# Antibody Fv design against a secreted Leotiomyceta protein

This site asks a binder to handle two kinds of chemistry side by side. One side is polar, with serines, an asparagine and opposite charges close together. The other is a run of strands rich in glycine, alanine and other nonpolar residues. The target is a secreted protein from Leotiomyceta fungi, possibly just one domain of it. All structures and binding effects here are computed rather than measured, and may be mistaken.

Target sequence: MRYLSVCLFLVAGLTVVNGQYFCNAGTHDPTLSCAKGQYVYCCDSPSNTDSDPSRKQGFPTWRKCGNQGLACTVKNRAGGPLIGSATCC

Starting Fv: VH: QVQLVQSGGEVKKPGASVKVSCKASGYNFTYGTISWVRQAPGQGLEWMGWINPNSGKTNYEQKFQGRVTMTTDTSTGTAYMELRSLTSDDTAVYYCARSESYFFIPYIGSAMDVWGQGTTVTVSS VL: DIQLTQSPDSLAVSLGERATINCKSSQSLLNSILKYDSLAWYQQKPGQPPKLLIYWAAYRASGVPDRFSGSGSGTDFTLTISSLQAEDVAVYYCQQYLSKPLTFGGGTKVDIK

The predicted pose of the binder on its target:
């Protein structure tokens, strides 16, 4: 059971999701406050990055993460946006 | 290779129902939202609705609300579209198409990057 | 609902010449969070499904030749084929994905003159 933190989704209006994600080198989300020692990255799920090489290129770094915020983008090699979630990691 | 492979064409009588399948392969089925788009003979493209295979949540275009049901079977990677109470106006090619979707974010639209081959449904009396 | 109007309905262009297709939206297609225009272009050849050419108004999908380009913003968008080839004879559709319901333009048929 991962409920130890999950049952209180509504404490701050943001869902606390502990998990493993693939992320870029950093991003900005003014609505997201991270725990001490964490920073904001643009992240995608392992299932998405395993399914799509361009997403793996845009979200290359495995991280353990917590709180998630709003949509963010990284750029693919053609300069087009890949959409992720802002995440404290 | 990412593919969407649809079930074969069907001939139906007015008042019947049709259920079209769309088998995904070459990617994690929960990666993308599946839209259904139809095209009547000689006409343009008409969006019918979409389903998020991760959540099961659907959104139907208003003219199909009450007549259409979109479902998925994540164990087989298959999306389904059932259209009920058919009339001759429903004669069309029906396509499934994938768009990117996100795990935690409400609908953020994206282009349809992979399309099925189409399923011809003919409704004749 | 967001309506998309394509012009012209059809056009004939000599081989190797430029083809220009317009798509006008009834409201802005700018996604306020992402700051990109939510517009795609598709090519459909007879008997085939649509094929994605351009996404976010200006970005070529993988494998699309660089003679295809998208431009425009807000409400006015253009698909340009810089040097028409025989295999480019098709119907072209714009499509918005800013909001439900998703809508397509009426299509533009491109033929060789």
């Amino acid at each position: 059971m991962r409920y130890l933190s999950v049952c209180l989704f509504l404490v701050a209006g943001l869902t606390v999701v502990n998990g493993q994600y693939f992320c870029n080198a950093g991003t900005h989300d003014p609505t997201l406050s991270c725990a001490k020692g964490q920073y904001v990255y643009c992240c995608d799920s392992p299932s998405n990055t395993d399914s799509d090489p361009s997403r793996k290129q845009g979200f290359p770094t495995w991280r353990k993460c917590g709180n998630q915020g709003l949509a963010c983008t990284v750029k693919n090699r053609a300069g087009g946006p890949l959409i992720g979630s802002a995440t404290c990691c | 290779q990412v593919q969407l492979v649809q079930s074969g064409g069907e001939v139906k009588k007015p008042g019947a129902s049709v259920k079209v399948s769309c088998k995904a392969s070459g990617y994690n089925f929960t990666y993308g939202t599946i839209s259904w788009v139809r095209q009547a003979p000689g006409q343009g493209l008409e969006w019918m609705g979409w389903i998020n295979p991760n959540s099961g949540k659907t959104n139907y275009e208003q003219k199909f609300q009450g007549r259409v049901t979109m479902t998925t079977d994540t164990s087989t990677g298959t999306a389904y579209m059932e259209l009920r109470s058919l009339t001759s106006d429903d004669t069309a090619v029906y396509y499934c198409a994938r768009s990117e979707s996100y795990f935690f974010i409400p609908y953020i639209g994206s282009a349809m990057d992979v399309w099925g081959q189409g399923t011809t449904v003919t409704v004749s009396s | 609902d967001i309506q998309l109007t394509q012009s012209p309905d059809s056009l004939a262009v000599s081989l190797g010449e430029r083809a220009t297709i317009n798509c006008k939206s009834s409201q802005s297609l700018l996604n306020s969070i992402l700051k990109y225009d939510s517009l795609a272009w598709y090519q459909q050849k007879p008997g085939q499904p649509p094929k994605l050419l351009i996404y976010w108004a200006a970005y070529r999908a993988s494998g699309v030749p660089d003679r295809f380009s998208g431009s425009g913003s807000g409400t006015d968008f253009t698909l340009t084929i810089s040097s028409l080839q025989a295999e480019d004879v098709a119907v072209y559709y714009c499509q918005q994905y800013l909001s439900k319901p998703l809508t397509f333009g009426g299509g533009t048929k491109v033929d060789i003159k």

Numbering runs sequentially along each chain. Binder residues are marked VH or VL, and unmarked residues belong to the target. Each round edits the working design, the best so far, and is compared with it.

## The heavy-chain loops

Round 1 is VH Y31G+I105R. VH Y31, in CDR-H1, lies against N48 and R55 and hydrogen-bonds to D52, while VH I105, in CDR-H3, rests on A71 and S85. The predicted effect is neutral, and the working design stays. The glycine only grazes N48 and the arginine finds no steady partner. Contacts gained elsewhere, including a hydrogen bond from VH N28 to S47, may offset the losses.

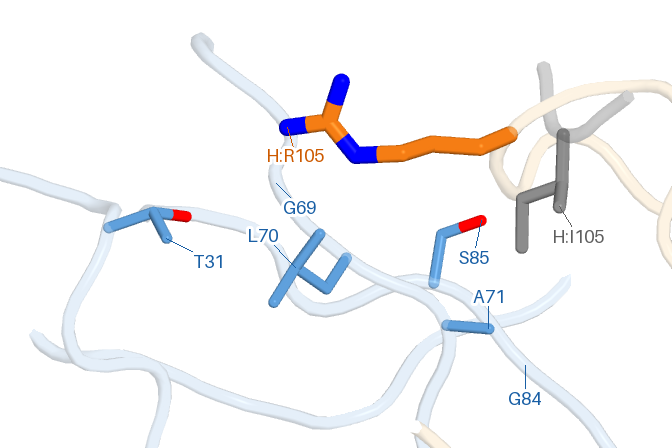
VH I105R near G69, L70, A71 and S85, with the old side chain gray, the new one orange and target residues blue. In every panel, a dashed line is a polar contact in that particular model; the text follows the consensus of the predictions, so the two can differ.

Round 2 combines VH Y102R+VL I33L. VH Y102 leans on R55 and I83, hydrogen-bonding to R55 and the I83 backbone; VL I33, in CDR-L1, just brushes A71. The pair ranks better and is carried forward. The arginine keeps the backbone bond and forms a salt bridge with D44, despite sitting near the like charge of R55. The leucine settles against L70 and A71. Either charge pairing or closer nonpolar contact could explain the gain.

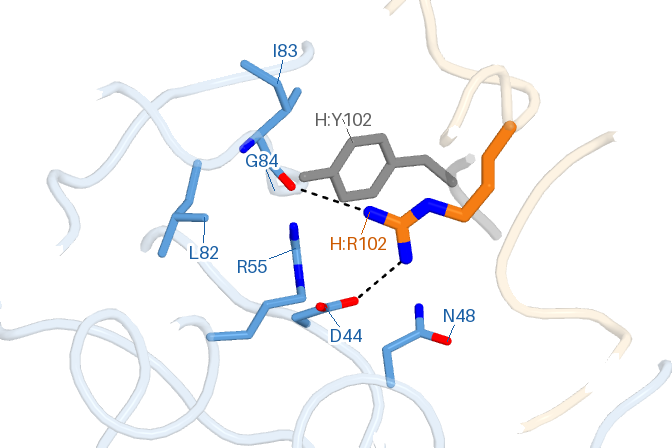
VH Y102R among D44, N48, R55 and I83.

In round 3, VH F104E replaces a ring that covers A71, I83 and G84. The edit is computed to be favorable and joins the working design. The glutamate has no lasting target contact, but neighboring VH F103 now lies on A71 and I83. VH Y31 also gains a hydrogen bond to R55, and VL Y55 loses one to N76. Possibly the loop fits better with VH F103 on this patch and a polar neighbor facing solvent.

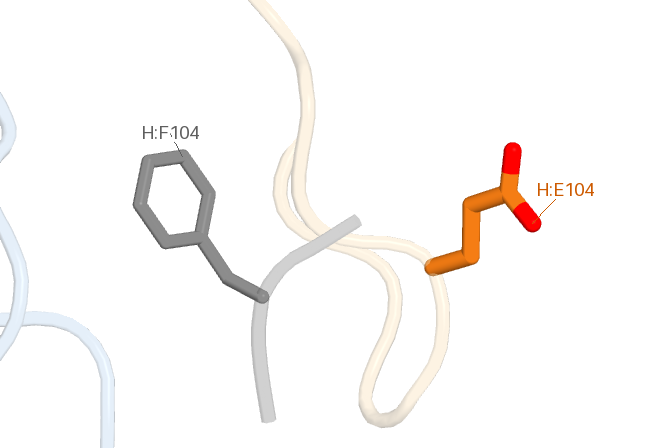
VH F104E, with the old binder laid onto the new pose and no target residue close enough to draw.

Round 4 makes VH E100L, at a glutamate salt-bridged to R55. This is predicted to be severely damaging and is dropped. The variant has no reliable pose, so its contacts cannot be read. A greasy side chain plausibly suits this spot poorly, with both R55 and VH R102 bringing positive charge nearby.

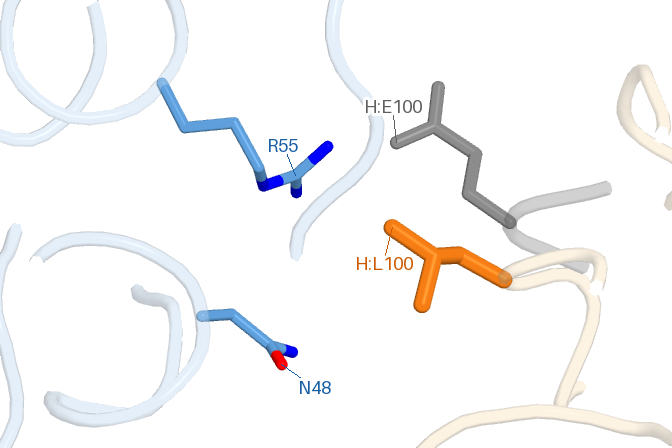
VH E100L beside N48 and R55.

Round 5 tries VH R102Y+P106S. The arginine pairs with D44 near R55, and the proline lightly touches L70. The variant ranks far worse and is discarded. The pose shifts, the tyrosine holds no steady contact, and the serine only skims G69, L70 and A71. VH F103 also leaves I83. Losing the rigid proline may loosen the loop, though the two effects cannot be separated.

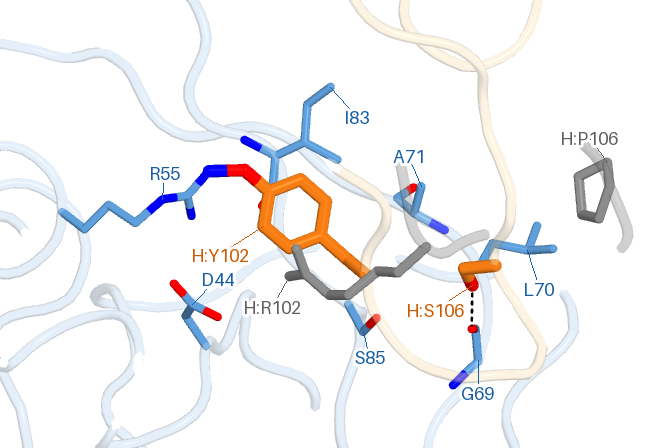
VH R102Y+P106S near D44, R55, L70 and A71, with the old binder laid onto the new pose.

Round 6 changes the D44 partner alone, with VH R102Q. The edit is predicted to be tolerated, without gain, so arginine stays. Glutamine makes no persistent contact. The salt bridge therefore looks dispensable, perhaps because repulsion from R55 cancels much of its benefit.

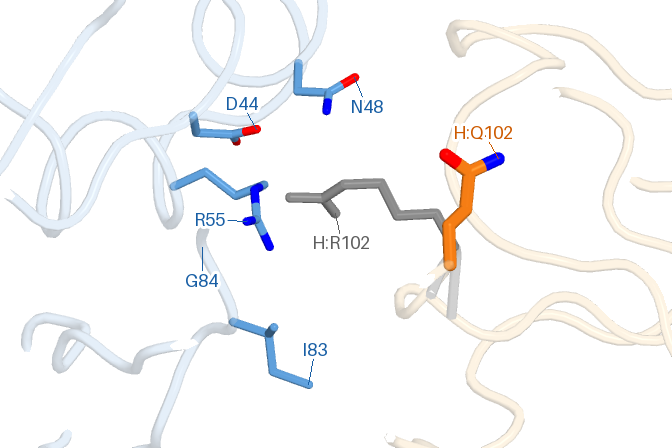
VH R102Q near D44, R55 and I83.

## The strand face and its edges

Round 7, VL L34V, shortens a CDR-L1 residue lying along A71, C72 and T73. It ranks about the same and is not kept. Valine touches T73 and I83, and CDR-H1 gains contacts with S51, while several others fade, including VH F103 with S85. The smaller aliphatic group seems to trade contacts evenly.

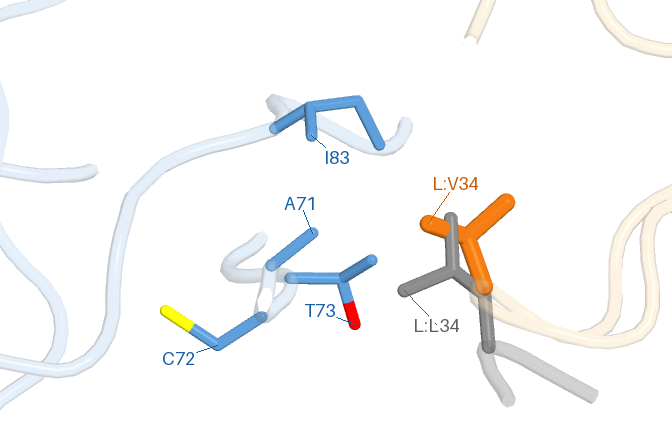
VL L34V over A71, C72, T73 and I83.

Round 8 applies VH F103S to the ring spanning A71, I83 and S85. The edit is predicted to diminish binding, so phenylalanine remains. Serine keeps no steady contact, and the hydrogen bond from VH N28 to S47 disappears too. A small polar group probably cannot cover this largely nonpolar patch.

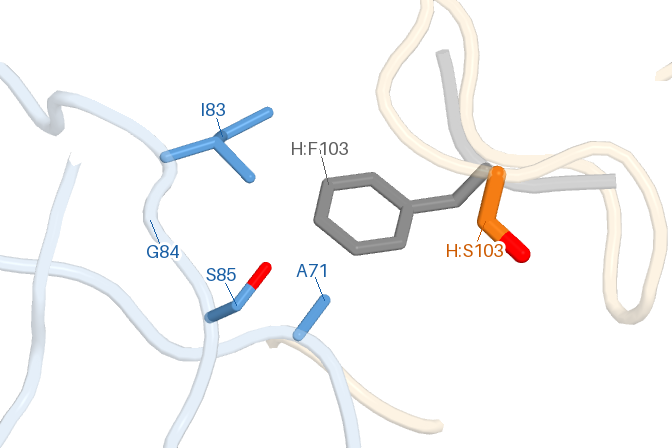
VH F103S above A71, I83, G84 and S85.

Round 9 turns to CDR-L2 with VL Y59S, where tyrosine lies across G79, G80 and P81. The result is computed to be unfavorable and is set aside. Serine hardly reaches those residues, and framework residue VL Y55 loses contact with P81. Glycines leave the backbone exposed, which together with proline likely makes a good seat for a flat ring.

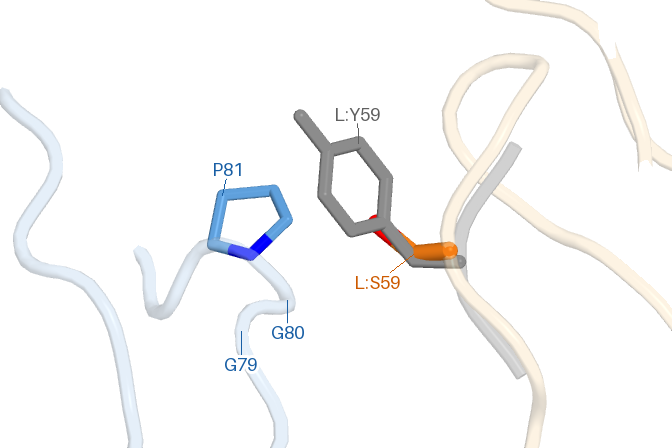
VL Y59S facing G79, G80 and P81.

Round 10 introduces VH S101R at a CDR-H3 position with no regular target contact. It ranks worse, and the serine stays. Yet the arginine forms a salt bridge with D44 and a hydrogen bond to S85, so the contacts do not explain the result. Crowding another positive charge beside VH R102 is one possible cost.

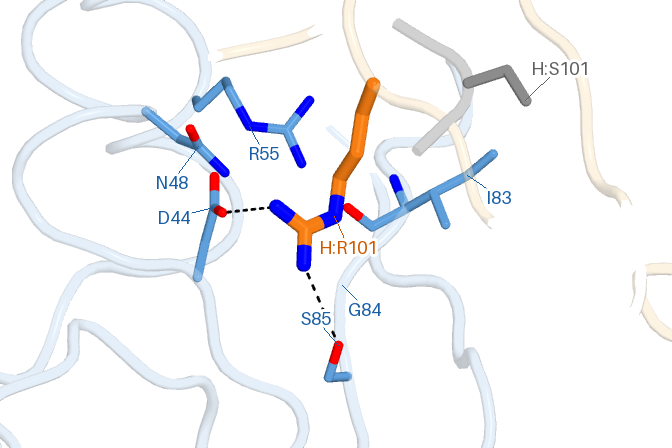
VH S101R near D44, R55 and S85.

## The rings of the light chain and CDR-H1

Round 11 is VL W56F+Y59H. The tryptophan sits on P81 and I83, and the tyrosine on G79, G80 and P81. Together the edits are predicted to boost binding, and both enter the working design. Phenylalanine keeps the tryptophan's partners, histidine retains G80 and P81, and VL Y55 now reaches G80. Smaller rings may nest more closely here, but neither edit is tested alone.

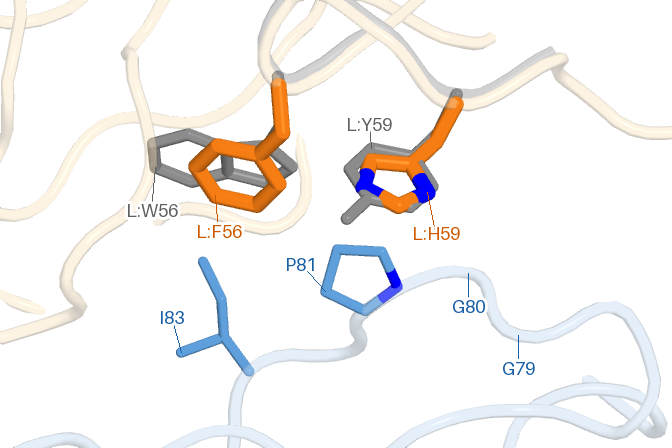
VL W56F+Y59H around G79, G80, P81 and I83.

Round 12 pairs VH N28H+VL H59D. The asparagine touches and hydrogen-bonds to S47, while the histidine rests on G80 and P81. The variant is computed to be strongly unfavorable and is rejected. No dependable pose emerges. Aspartate would put a charge against a surface with no partner for it, although the CDR-H1 edit may contribute.

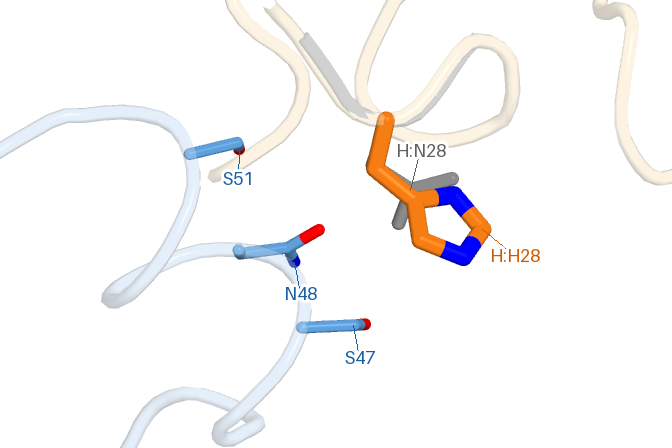
VH N28H near S47, N48 and S51, with the variant laid onto the earlier design's pose.

Round 13 makes VL Y36K+H59E, replacing a CDR-L1 ring on T73 and P81 and the ring on G80 and P81. It ranks much worse and is not adopted. The binder's placement is again uncertain. Swapping both rings for charged chains probably strips P81 of much of its cover.

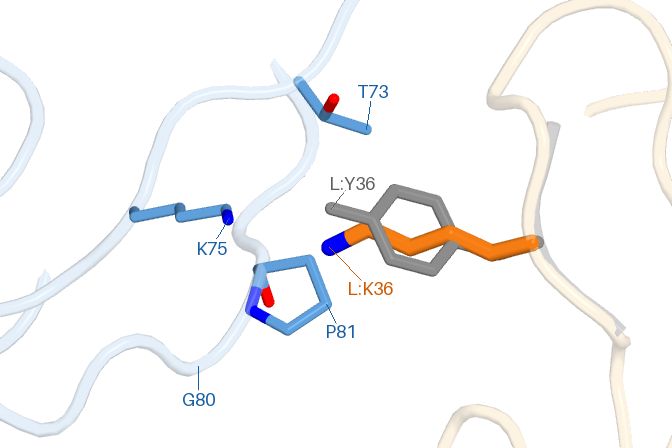
VL Y36K near T73, K75 and P81, with the variant laid onto the earlier design's pose.

Round 14 tests VH Y27H+VL Y36R. VH Y27 only glances off S51, whereas VL Y36 contacts T73 and P81. The pair is predicted to diminish binding sharply, leaving the working design unchanged. There is no trustworthy pose to inspect. As with lysine, a positive charge near K75 in place of a ring is a plausible cause, though unproven.

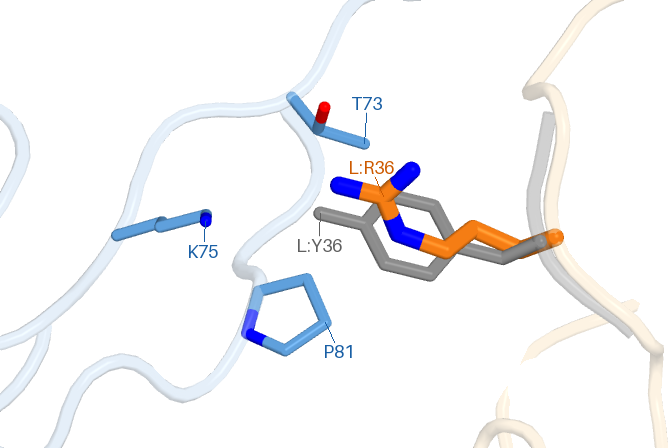
VL Y36R near T73, K75 and P81, with the variant laid onto the earlier design's pose.

## The heavy chain around D44 and the helices

Round 15 is VH R102Y+F103D, replacing the salt bridge to D44 and the ring on A71, I83 and S85. This is predicted to be highly damaging and is dropped. Tyrosine hydrogen-bonds to S85, but aspartate scarcely meets A71. As with VH F103S, uncovering the patch is a likely cost, and the tyrosine may add to it.

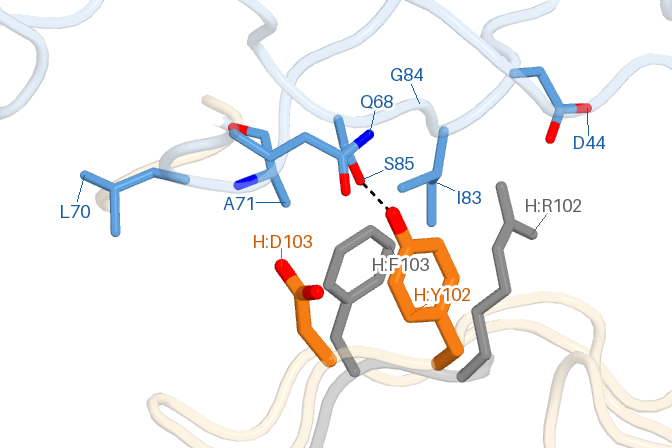
VH R102Y+F103D near D44, A71, I83 and S85.

Round 16 brings VH Y31E+VL H59Y. VH Y31 lies against N48 and R55, hydrogen-bonding to the latter, and VL H59 covers G80 and P81. The combination is predicted to be advantageous and is kept. Glutamate hydrogen-bonds to S45 and S47, and the restored tyrosine extends to G79. VH R102 regains its bond to the I83 backbone, while VH E100 loses its salt bridge with R55. The serine hydroxyls suit a carboxylate, but the wider ring could also account for the gain.

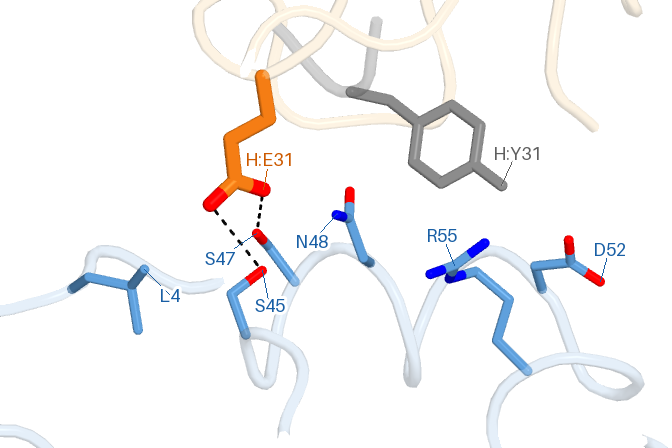
VH Y31E near S45, S47, N48 and R55.

## The resulting interface

The round 16 design is the best overall, ranking far better than the start with a confidently predicted interface. It carries VH Y31E+Y102R+F104E and VL I33L+W56F.

Final Fv: VH: QVQLVQSGGEVKKPGASVKVSCKASGYNFTEGTISWVRQAPGQGLEWMGWINPNSGKTNYEQKFQGRVTMTTDTSTGTAYMELRSLTSDDTAVYYCARSESRFEIPYIGSAMDVWGQGTTVTVSS VL: DIQLTQSPDSLAVSLGERATINCKSSQSLLNSLLKYDSLAWYQQKPGQPPKLLIYFAAYRASGVPDRFSGSGSGTDFTLTISSLQAEDVAVYYCQQYLSKPLTFGGGTKVDIK

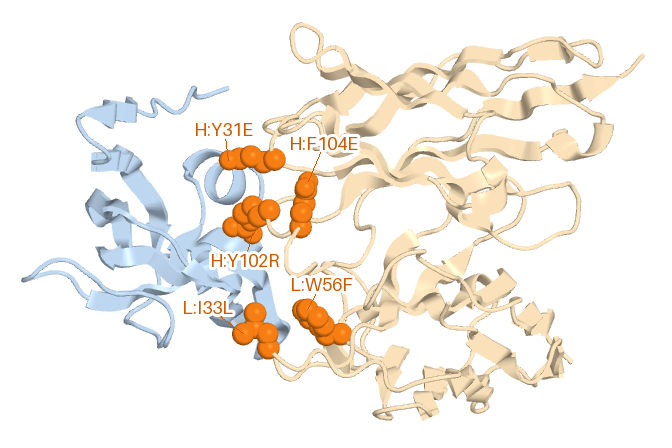
The final complex, with the target pale blue, the binder pale orange and side chains that differ from the start as orange spheres.

The predictions favor broad, uncharged cover over the strands. VH F103 supplies a ring for A71, I83 and S85, while VL Y36, VL Y55, VL F56 and VL Y59 surround P81. Aliphatic side chains at VL L33, VL L34 and VH I108 cover the stretch from L70 to T73. On the polar side, VH E31 accepts hydrogen bonds from serines, and VH position 102 takes arginine or glutamine about equally well. Glutamate is preferred to phenylalanine at VH position 104, and to leucine at VH position 100, even though the latter's salt bridge does not persist.

The predictions disfavor serine in place of VH F103 or VL Y59, and an added arginine at VH position 101. Charges at VL positions 36 and 59 or VH position 103, and a return to tyrosine at VH position 102, are also best avoided, though these appear only in paired edits.